User: The target is the glutathione transferase FosA from Chlorobiaceae, or possibly one domain of it.

Target sequence: MRRPKLTGINQITLRVNDMRVAEEFYVELLGFHVDRRAGANIVYLRINSDLLVLVKAETPGMAESRDIRVDHFGFRLSTDVEVDDAAAFLEDQGVHMVTRPANRREGRAFFVMDPDGNLVEFYSMKSRGSEAPQEIDTTSAARQAAEVRKSLSSESEQPKPRRSRK

The starting binder is an antibody Fv: VH: QVQLQQSGAEVKKPGESLKISCEASGYDLPNFRIGWVRQMPGKGLEWMGIIYLKDGETRYSPPFQGQVTITADRSITTAYLEWSSLKASDTAMYYCARRPMFPFNPQINPWGQGTLVTVSS VL: DIQMTQSPDSLAVSLGERATINCESSQTLLNSSYGFNLLAWYQQKPGQPPKLLISWAFTRASGVPDRFSGSGSGTSFTLTISSLQAEDVAVYYCQQLYSDPLTFGQGTRLEIK

This is the structural model for those sequences.
């Protein structure tokens, strides 16, 4: 028996509360191309070879769900300058900037919230003086994402730290 | 960066018409809305209404519905606030401000410099 | 219409001290689908347009000093200036963007004691 010959991650499918709103974000602001539509409830978006599928939720998704299994997803940019330019553009367009661009061990990144409350990362690998992409510090990235997500929470008081913001 | 430039101060008499403007510049995409805010002398901020520049869709706050008209000229990315017959009670500072199209956005930014309208007999 | 009520109407605070301004809405501003409170804070100095300070109840706008912070959720919100400076003398407004028509609080005048 043989392992599957995977060639990469082909697509992510998002359940969205309002299709027009989601398209404003992903098509108008981020530049995804509409590949095709399947009625009013499914839109297939593409940027290069990557697919992002939007499916209209039957009931509104709850951003307060505490059992989120996908912490975030990200879009890669070629350079640190492009990361900064994207952040400036998105902030100027009124996107919810959860963090602004900052350097991390493996590159430069910032996080936004999409219209449905998904945490979305924009990043580049390695800044000036860096070599090819190295091991990503998933502990640091996971900690940073967890702190951002805590700052979004409005849960009642607990002994644990409340939210913090960067 | 988006900037909003408003037309100059106006001194008018009751019964006269007036149209003031708010021109947007410095944008990559004109996919935003322009709101109008009234501030009467010594008073707080009052939201009047808003227009989406791309299609002209408007929404008015109830006290201003039928009292003013908000319009836009897409070709020059300019919003207008118009009175057909001014009253002395229309004496106020009028601001325009951008609301981005990103849904659930509580960022009303930037603001125009303001247009002072004085209506006196 | 959502009514926004600020307290106090005016406040005098010594330089370097903490200033606290409260804002209460007549209904929740938490959008459960998005997961955020649709509330903004503005600063207005005499003769100037309002300046955005805080969005989504917590998020400082670009260029706003760290001494400004927002807190609260649902119907009750607070703007805090951790160490008051002379340039912070202004009128402060909260605004709900939860539903049309958008509405402002009546404003809180902050002065140096």
């Amino acid at each position: 028996m043989r392992r599957p010959k995977l060639t990469g991650i082909n697509q992510i499918t998002l359940r969205v509360n309002d299709m027009r709103v989601a398209e404003e974000f992903y098509v108008e602001l981020l530049g995804f191309h509409v590949d095709r539509r399947a009625g009013a409830n499914i839109v297939y978006l593409r940027i290069n070879s990557d697919l992002l599928v939007l499916v209209k939720a039957e009931t509104p998704g709850m951003a307060e769900s505490r059992d989120i299994r996908v912490d975030h997803f990200g879009f890669r940019l070629s350079t640190d300058v492009e990361v900064d330019d994207a952040a400036a553009f998105l902030e100027d367009q009124g996107v919810h900037m959860v963090t602004r661009p900052a350097n991390r061990r493996e590159g430069r990144a910032f996080f936004v919230m999409d219209p449905d409350g998904n945490l979305v990362e924009f990043y580049s690998m390695k800044s000036r003086g860096s070599e090819a992409p190295q091991e990503i510090d998933t502990t640091s990235a996971a900690r940073q994402a967890a702190e951002v997500r805590k700052s979004l929470s409005s849960e009642s008081e607990q002994p644990k730290p409340r939210r913090s913001r960067k | 960066q988006v900037q909003l430039q408003q037309s100059g101060a106006e001194v008018k008499k009751p019964g006269e018409s007036l149209k003031i403007s708010c021109e947007a510049s410095g944008y990559d995409l004109p996919n935003f809305r322009i709101g109008w805010v009234r501030q009467m002398p010594g008073k707080g901020l009052e939201w009047m209404g808003i227009i989406y520049l791309k299609d002209g869709e408007t929404r008015y706050s109830p006290p201003f519905q039928g009292q003013v008209t908000i319009t836009a000229d897409r070709s020059i990315t300019t919003a207008y606030l118009e009175w057909s017959s001014l009253k002395a009670s229309d004496t106020a500072m009028y601001y325009c401000a951008r609301r981005p199209m990103f849904p659930f956005n509580p960022q009303i930014n930037p603001w125009g410099q303001g247009t002072l309208v004085t209506v006196s007999s | 219409d959502i009514q926004m009520t600020q307290s106090p109407d005016s406040l005098a605070v010594s330089l370097g001290e903490r200033a606290t301004i409260n804002c209460e809405s007549s209904q929740t501003l938490l959008n459960s689908s998005y997961g955020f409170n649709l509330l903004a804070w503005y600063q207005q100095k005499p003769g100037q347009p309002p300046k955005l300070l805080i969005s989504w109840a917590f998020t400082r706008a670009s260029g706003v000093p760290d001494r400004f912070s927002g807190s609260g959720s649902g119907t009750s919100f607070t703007l805090t200036i951790s160490s008051l400076q002379a340039e912070d003398v202004a009128v402060y407004y909260c605004q709900q963007l939860y539903s049309d028509p958008l509405t402002f609080g009546q404003g809180t005048r902050l002065e140096i004691k």

Where is the site?

Reply: It centres on the target loop containing Gly94, Val95 and His96, with Met113 and Pro115 nearby and helices contributing Val21, Phe25, Phe89 and Asp92. Every structure and binding effect here is computed rather than measured. Binder residues carry H: or L: for the heavy or light chain, and unprefixed residues are the target's. Numbering is sequential along each chain.

User: Does L:L30P + L:F58D leave affinity intact?

Reply: No, predicted affinity drops sharply. L:Leu30 in CDR-L1 has no lasting target contact, and L:Phe58 in CDR-L2 only grazes Ser151. The mutant cannot be placed reliably, and those sparse contacts don't explain why. Proline may distort its loop, or aspartate may be a poor substitute for the ring. The starting design remains the incumbent.

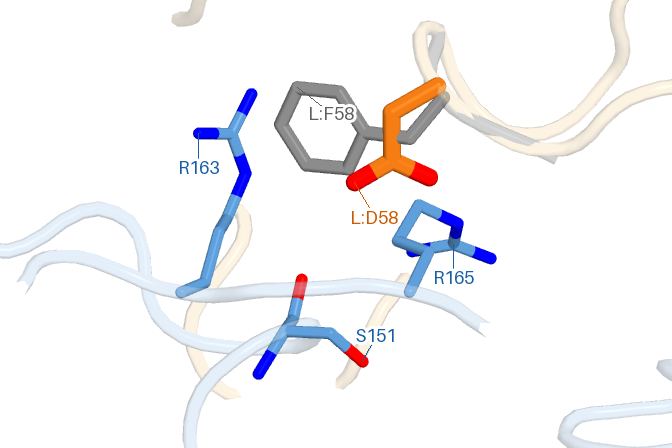
L:F58D is overlaid on the incumbent's pose near Ser151, Arg163 and Arg165, with the old side chain gray, the new one orange and target residues blue. Each close-up shows one of several predicted models, with close polar atoms joined by dashes; a bond that most other predictions lack is treated as absent in the text.

User: Would L:S33R + L:T59W bind better or worse than the incumbent?

Reply: Far worse, by prediction. L:Ser33 lies lightly against Asn17, Asp116 and the stretch around Gly61, while L:Thr59 skims His96. Both replacements are much bulkier and could crowd the interface, though there is no dependable mutant structure to show it.

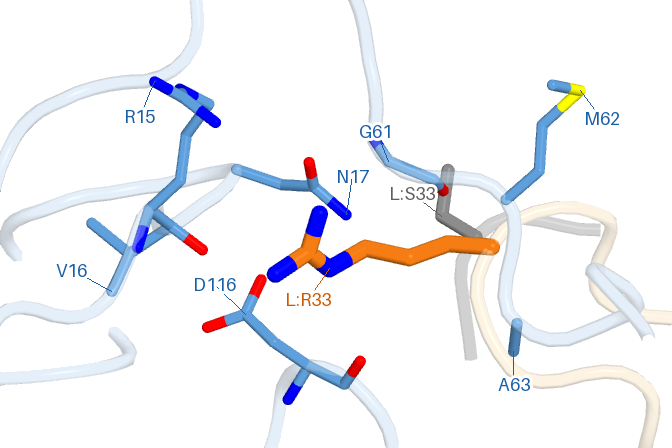
L:S33R is overlaid on the incumbent's pose beside Asn17, Gly61, Ala63 and Asp116.

User: How would you characterise the impact of H:Y52V + H:P100N on the bound state?

Reply: The modelled bound state is destabilised. H:Pro100 in CDR-H3 rests against Gln93 and Gly94, whereas H:Tyr52 in CDR-H2 makes no consistent contact. The mutant's placement is uncertain. Asparagine may loosen a loop that proline holds in shape, but losing the tyrosine could also matter indirectly.

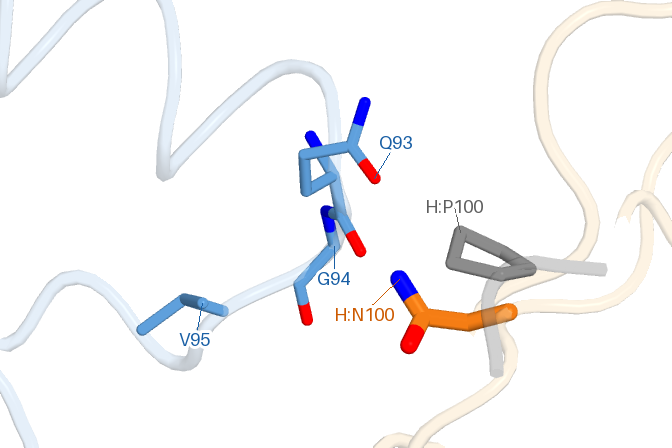
H:P100N is superimposed on the incumbent's pose next to Gln93, Gly94 and Val95.

User: Is it true that H:N105D + L:S33N would leave binding unaffected?

Reply: No, binding is predicted to fall steeply. H:Asn105 sits against Gly94, and L:Ser33 makes only glancing contacts. No clear binding mode emerges for the mutant. Aspartate may bring an uncompensated charge close to the target backbone, though the two mutations' effects can't be separated.

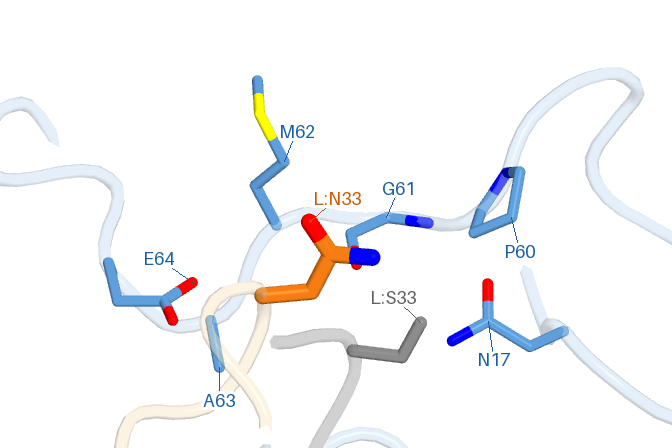
L:S33N is superimposed on the incumbent's pose near Asn17, Pro60, Gly61 and Ala63.

User: Is L:Y34V + L:S62D worth pursuing for binding?

Reply: No, it is expected to bind far worse. L:Tyr34 hydrogen-bonds to His96 and lies against Met113 and Pro115, while L:Ser62 just brushes Glu91 and Arg100. The mutant has no trustworthy pose. Valine lacks tyrosine's reach and hydroxyl, a plausible cause, although the added charge may contribute.

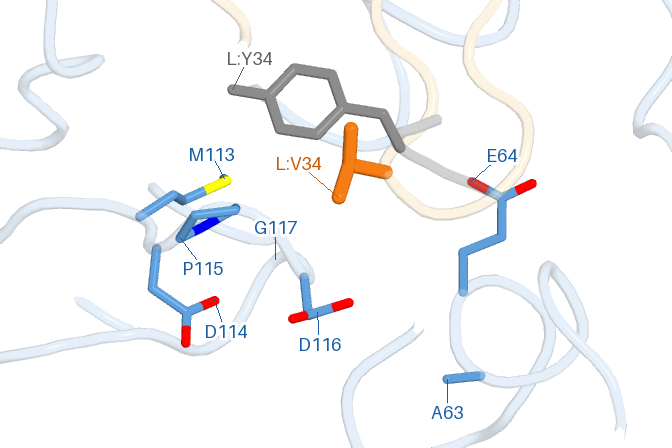
L:Y34V is shown with Met113, Asp114 and Pro115.

User: How does L:G35S + L:R60H alter recognition of the target?

Reply: Predicted recognition worsens. L:Gly35 lightly meets Ala63 and Leu152, and L:Arg60 hydrogen-bonds through its backbone to Arg100. Histidine could in principle keep that bond, so serine disturbing a glycine-dependent turn is one possibility. The mutant's geometry is too uncertain to tell.

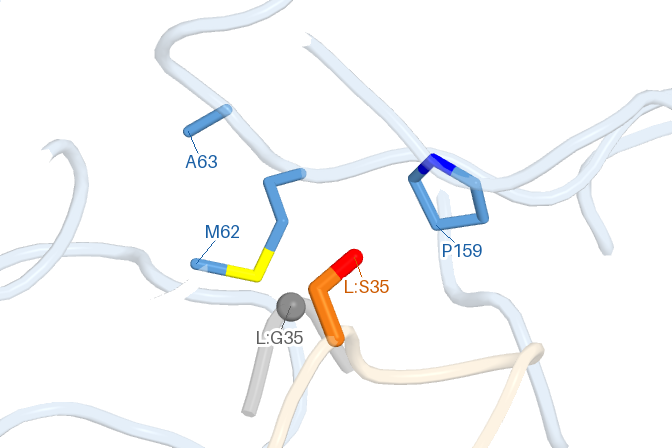
L:G35S is shown with Met62, Ala63 and Pro159.

User: Does affinity hold with L:Y34L + L:F58D?

Reply: No, computed affinity falls a long way, and no convincing complex forms. Leucine is larger than valine but still cannot supply L:Tyr34's hydrogen bond to His96. That suggests hydrophobicity alone is insufficient, although L:F58D, shared with an earlier heavy loss, could also be responsible.

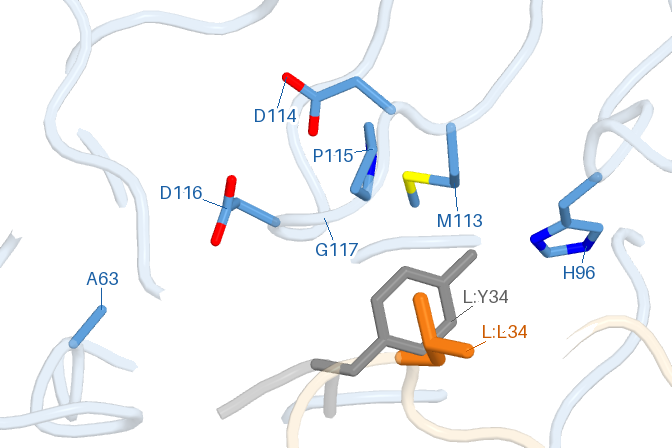
L:Y34L is shown with His96, Met113 and Pro115.

User: Would H:M101A + H:F102Y bind better or worse than the incumbent?

Reply: Better, by prediction, so both mutations carry forward in a new incumbent. H:Phe102 in CDR-H3 nestles among Phe25, Gly94, Val95 and Pro115. In a shifted pose, tyrosine keeps those contacts, reaches Leu29 and hydrogen-bonds to the Met113 backbone. H:Met101 has no persistent contact, and its replacement only grazes Glu24. A ring that fills a nonpolar patch while its hydroxyl finds a backbone partner is an attractive explanation, but the alanine may help too.

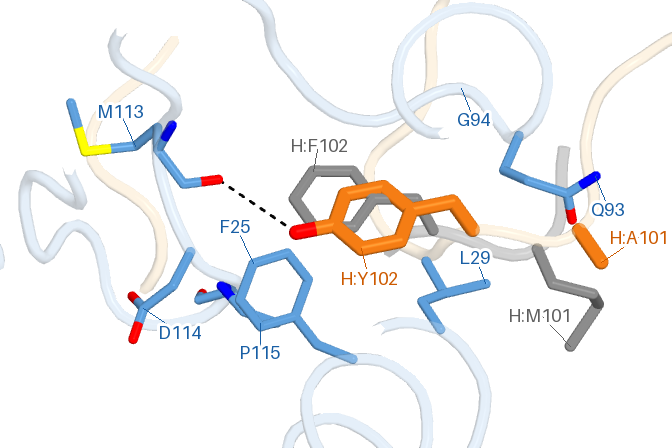
H:M101A + H:F102Y is shown with Phe25, Leu29, Gly94, Met113 and Pro115.

User: What does H:Q107E + L:S62G do to the bound state?

Reply: It is strongly destabilised in the prediction. In the incumbent, H:Gln107 hydrogen-bonds to the Gly94 backbone. Glutamate's side chain cannot donate a hydrogen bond and adds a charge, which may be unwelcome there. Glycine could also loosen the light-chain loop near Glu91 and Arg100. Without a reliable mutant pose, both remain inferences.

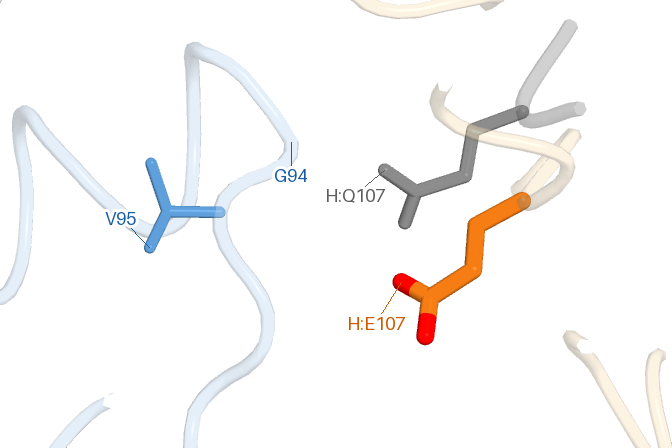
H:Q107E is shown with Gly94 and Val95.

User: Would binding be unaffected by H:P103R + L:Y34T?

Reply: No, predicted binding drops greatly. H:Pro103 leans on Val21, while L:Tyr34 engages His96, Met113 and Pro115. The mutant finds no well-defined position. Arginine is long and charged for a nonpolar contact, and threonine is probably too short to stand in for tyrosine, so either could hurt.

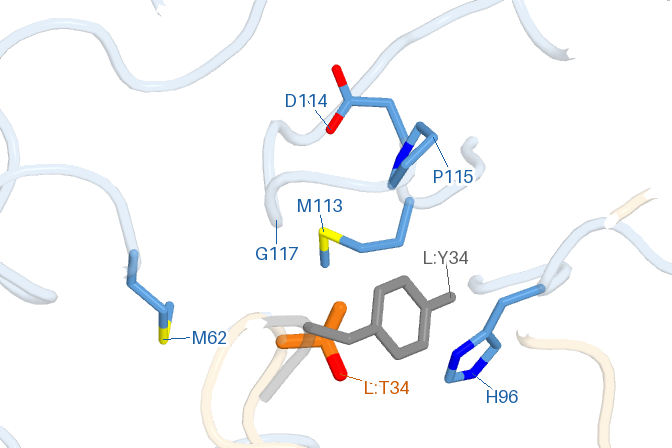
L:Y34T is shown with His96, Met113 and Pro115.

User: Is H:N31D + H:P103R worth pursuing?

Reply: No, it is modelled to bind far worse. H:Asn31 in CDR-H1 only skims Glu24 and Gln93, and the mutant again cannot be placed with confidence. Arginine replacing the proline against Val21 is the recurring suspect, though aspartate near the acidic Glu24 could also be unfavourable.

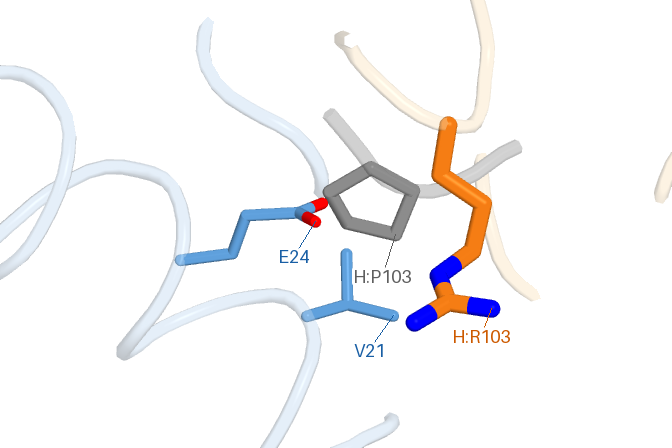
H:P103R is shown with Val21 and Glu24.

User: How does L:S33N + L:A61K change recognition?

Reply: Recognition worsens in the prediction. Both positions keep only faint contacts, L:Asn33 around Asn17 and Gly61, and L:Lys61 with Glu91 as well as Arg100. The pose shifts, bringing H:Tyr102 against Glu24 and L:Trp56 against Val95, but H:Tyr102 loses its hydrogen bond to Met113. That loss may outweigh the extra packing.

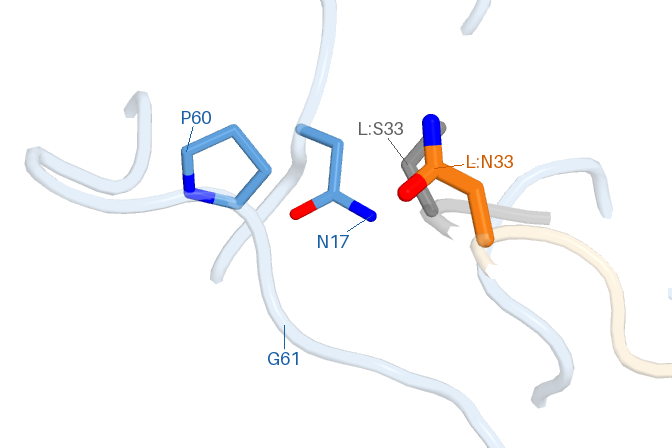
L:S33N is shown with Asn17, Pro60 and Gly61.

User: Does H:N31D + L:L97G leave affinity intact?

Reply: No, predicted affinity actually rises greatly, and this mutant becomes the incumbent. H:Asp31 gives up asparagine's faint contacts, and position 97 in CDR-L3 has no stable target contact before or after. The pose shifts: the H:Val2 backbone hydrogen-bonds to Asp92, and H:Tyr27 meets Phe89 and bonds through its backbone to Gln93. Meanwhile, the H:Arg98 salt bridge to Asp92 disappears, as does packing of H:Pro100 on Gln93 and H:Asn105 on Gly94.

The benefit appears indirect, and neither mutation can take sole credit. Since H:N31D is tolerated here, H:P103R looks the likelier problem in their earlier pairing.

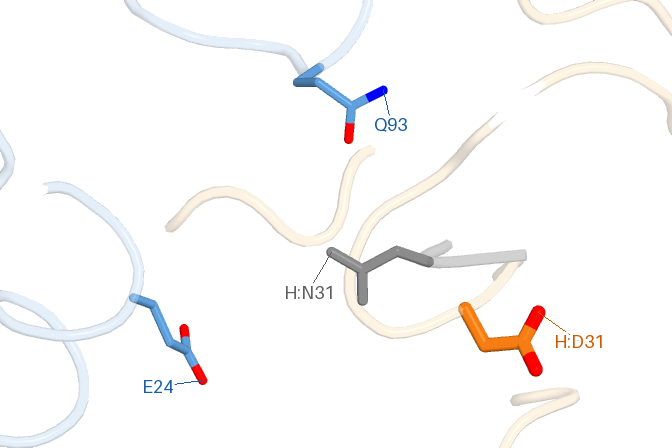
H:N31D is shown with Glu24 and Gln93.

User: Would L:S33N + L:Y34T bind better or worse than this incumbent?

Reply: Worse, by prediction. The backbone hydrogen bond that L:Ser33 now makes to Arg66 is absent with asparagine. L:Thr34 still touches Pro115 but loses tyrosine's packing and hydrogen bond with His96. The shifted pose brings H:Phe104 against Pro115, apparently too little to compensate.

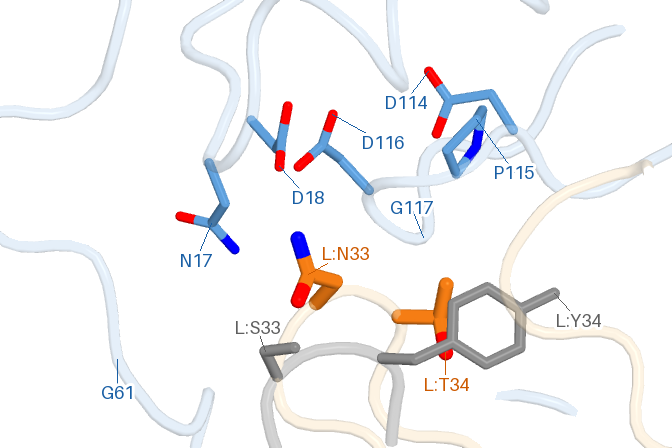
L:S33N + L:Y34T is shown with Asn17, Pro115, Asp116 and Gly117.

User: How would you describe the bound state with L:L30R + L:Y34Q?

Reply: It is predicted to be greatly destabilised. L:Arg30 loses leucine's light touch on Leu152. L:Gln34 hydrogen-bonds to the Asp114 backbone and rests against Pro115 and Asp116, but leaves His96. As the pose moves, H:Tyr27 also loses Phe89 and Gln93. A flexible polar side chain seems no substitute for the ring, though arginine may share the blame.

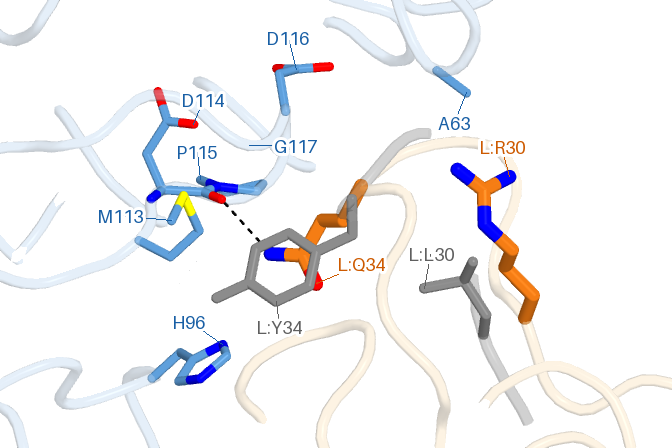
L:L30R + L:Y34Q is shown with His96, Asp114, Pro115 and Asp116.

User: Is it true that H:P103S + H:F104S would leave binding unaffected?

Reply: No, computed binding drops sharply. H:Pro103 fits against Val21 and Pro115, whereas serine merely brushes Val21 and Glu24. H:Phe104 and its replacement both only graze Pro115. Despite a new contact between L:Thr59 and His96, two small polar residues probably cost CDR-H3 nonpolar packing and some of its shape.

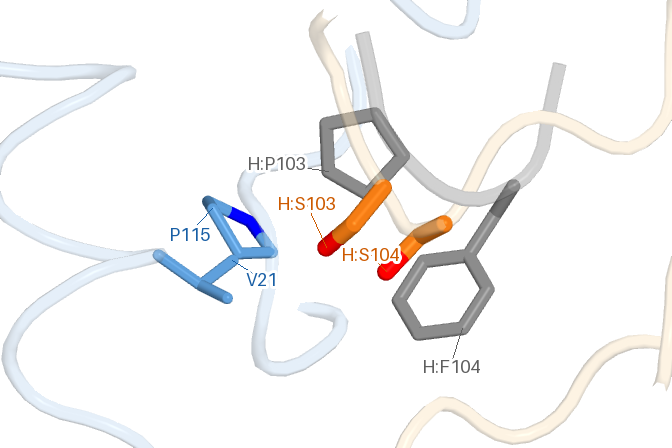
H:P103S + H:F104S is shown with Val21 and Pro115.

User: Which design is best overall?

Reply: The one carrying H:N31D + H:M101A + H:F102Y + L:L97G. It is predicted to bind far better than the start, with a confidently modelled interface.

Its sequence: VH: QVQLQQSGAEVKKPGESLKISCEASGYDLPDFRIGWVRQMPGKGLEWMGIIYLKDGETRYSPPFQGQVTITADRSITTAYLEWSSLKASDTAMYYCARRPAYPFNPQINPWGQGTLVTVSS VL: DIQMTQSPDSLAVSLGERATINCESSQTLLNSSYGFNLLAWYQQKPGQPPKLLISWAFTRASGVPDRFSGSGSGTSFTLTISSLQAEDVAVYYCQQGYSDPLTFGQGTRLEIK

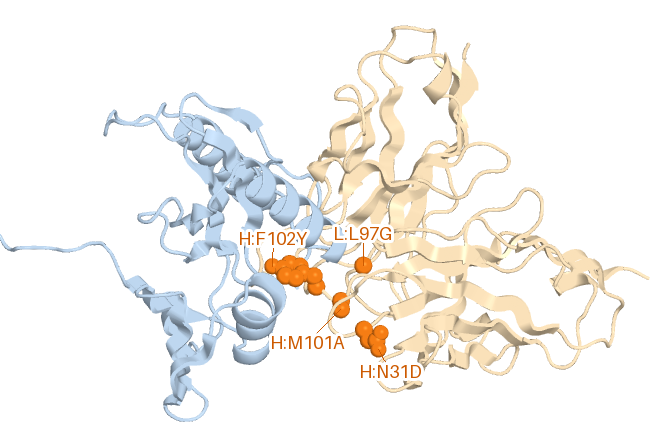
The whole final complex is shown with the target pale blue, the binder pale orange and side chains that differ from the start as orange spheres.

User: What does this target want from a binder?

Reply: The predictions favour aromatic rings and prolines around Gly94, His96 and Pro115. In CDR-H3, that means H:Tyr102 against Phe25, Leu29 and Val95, with its hydroxyl reaching the Met113 backbone, flanked by compact H:Pro100 and H:Pro103. On the light chain, L:Tyr34 supplies a ring and a hydrogen bond to His96, alongside L:Phe36 and L:Trp56, whose replacement is untested. Backbone hydrogen bonds from H:Val2, H:Tyr27 and H:Leu29 extend the interface over Asp92 and Gln93.

They also favour keeping H:Ala101 with H:Tyr102, H:Asp31 with L:Gly97, small residues at L:Ser33 and L:Gly35, and neutral amides at H:Asn105 and H:Gln107. Because the mutations come in pairs, single-position lessons are inferences. With that caveat, the predictions argue against acidic side chains beside Gly94, aspartate in place of L:Phe58, charged or polar replacements for H:Pro103, and removing the ring of L:Tyr34.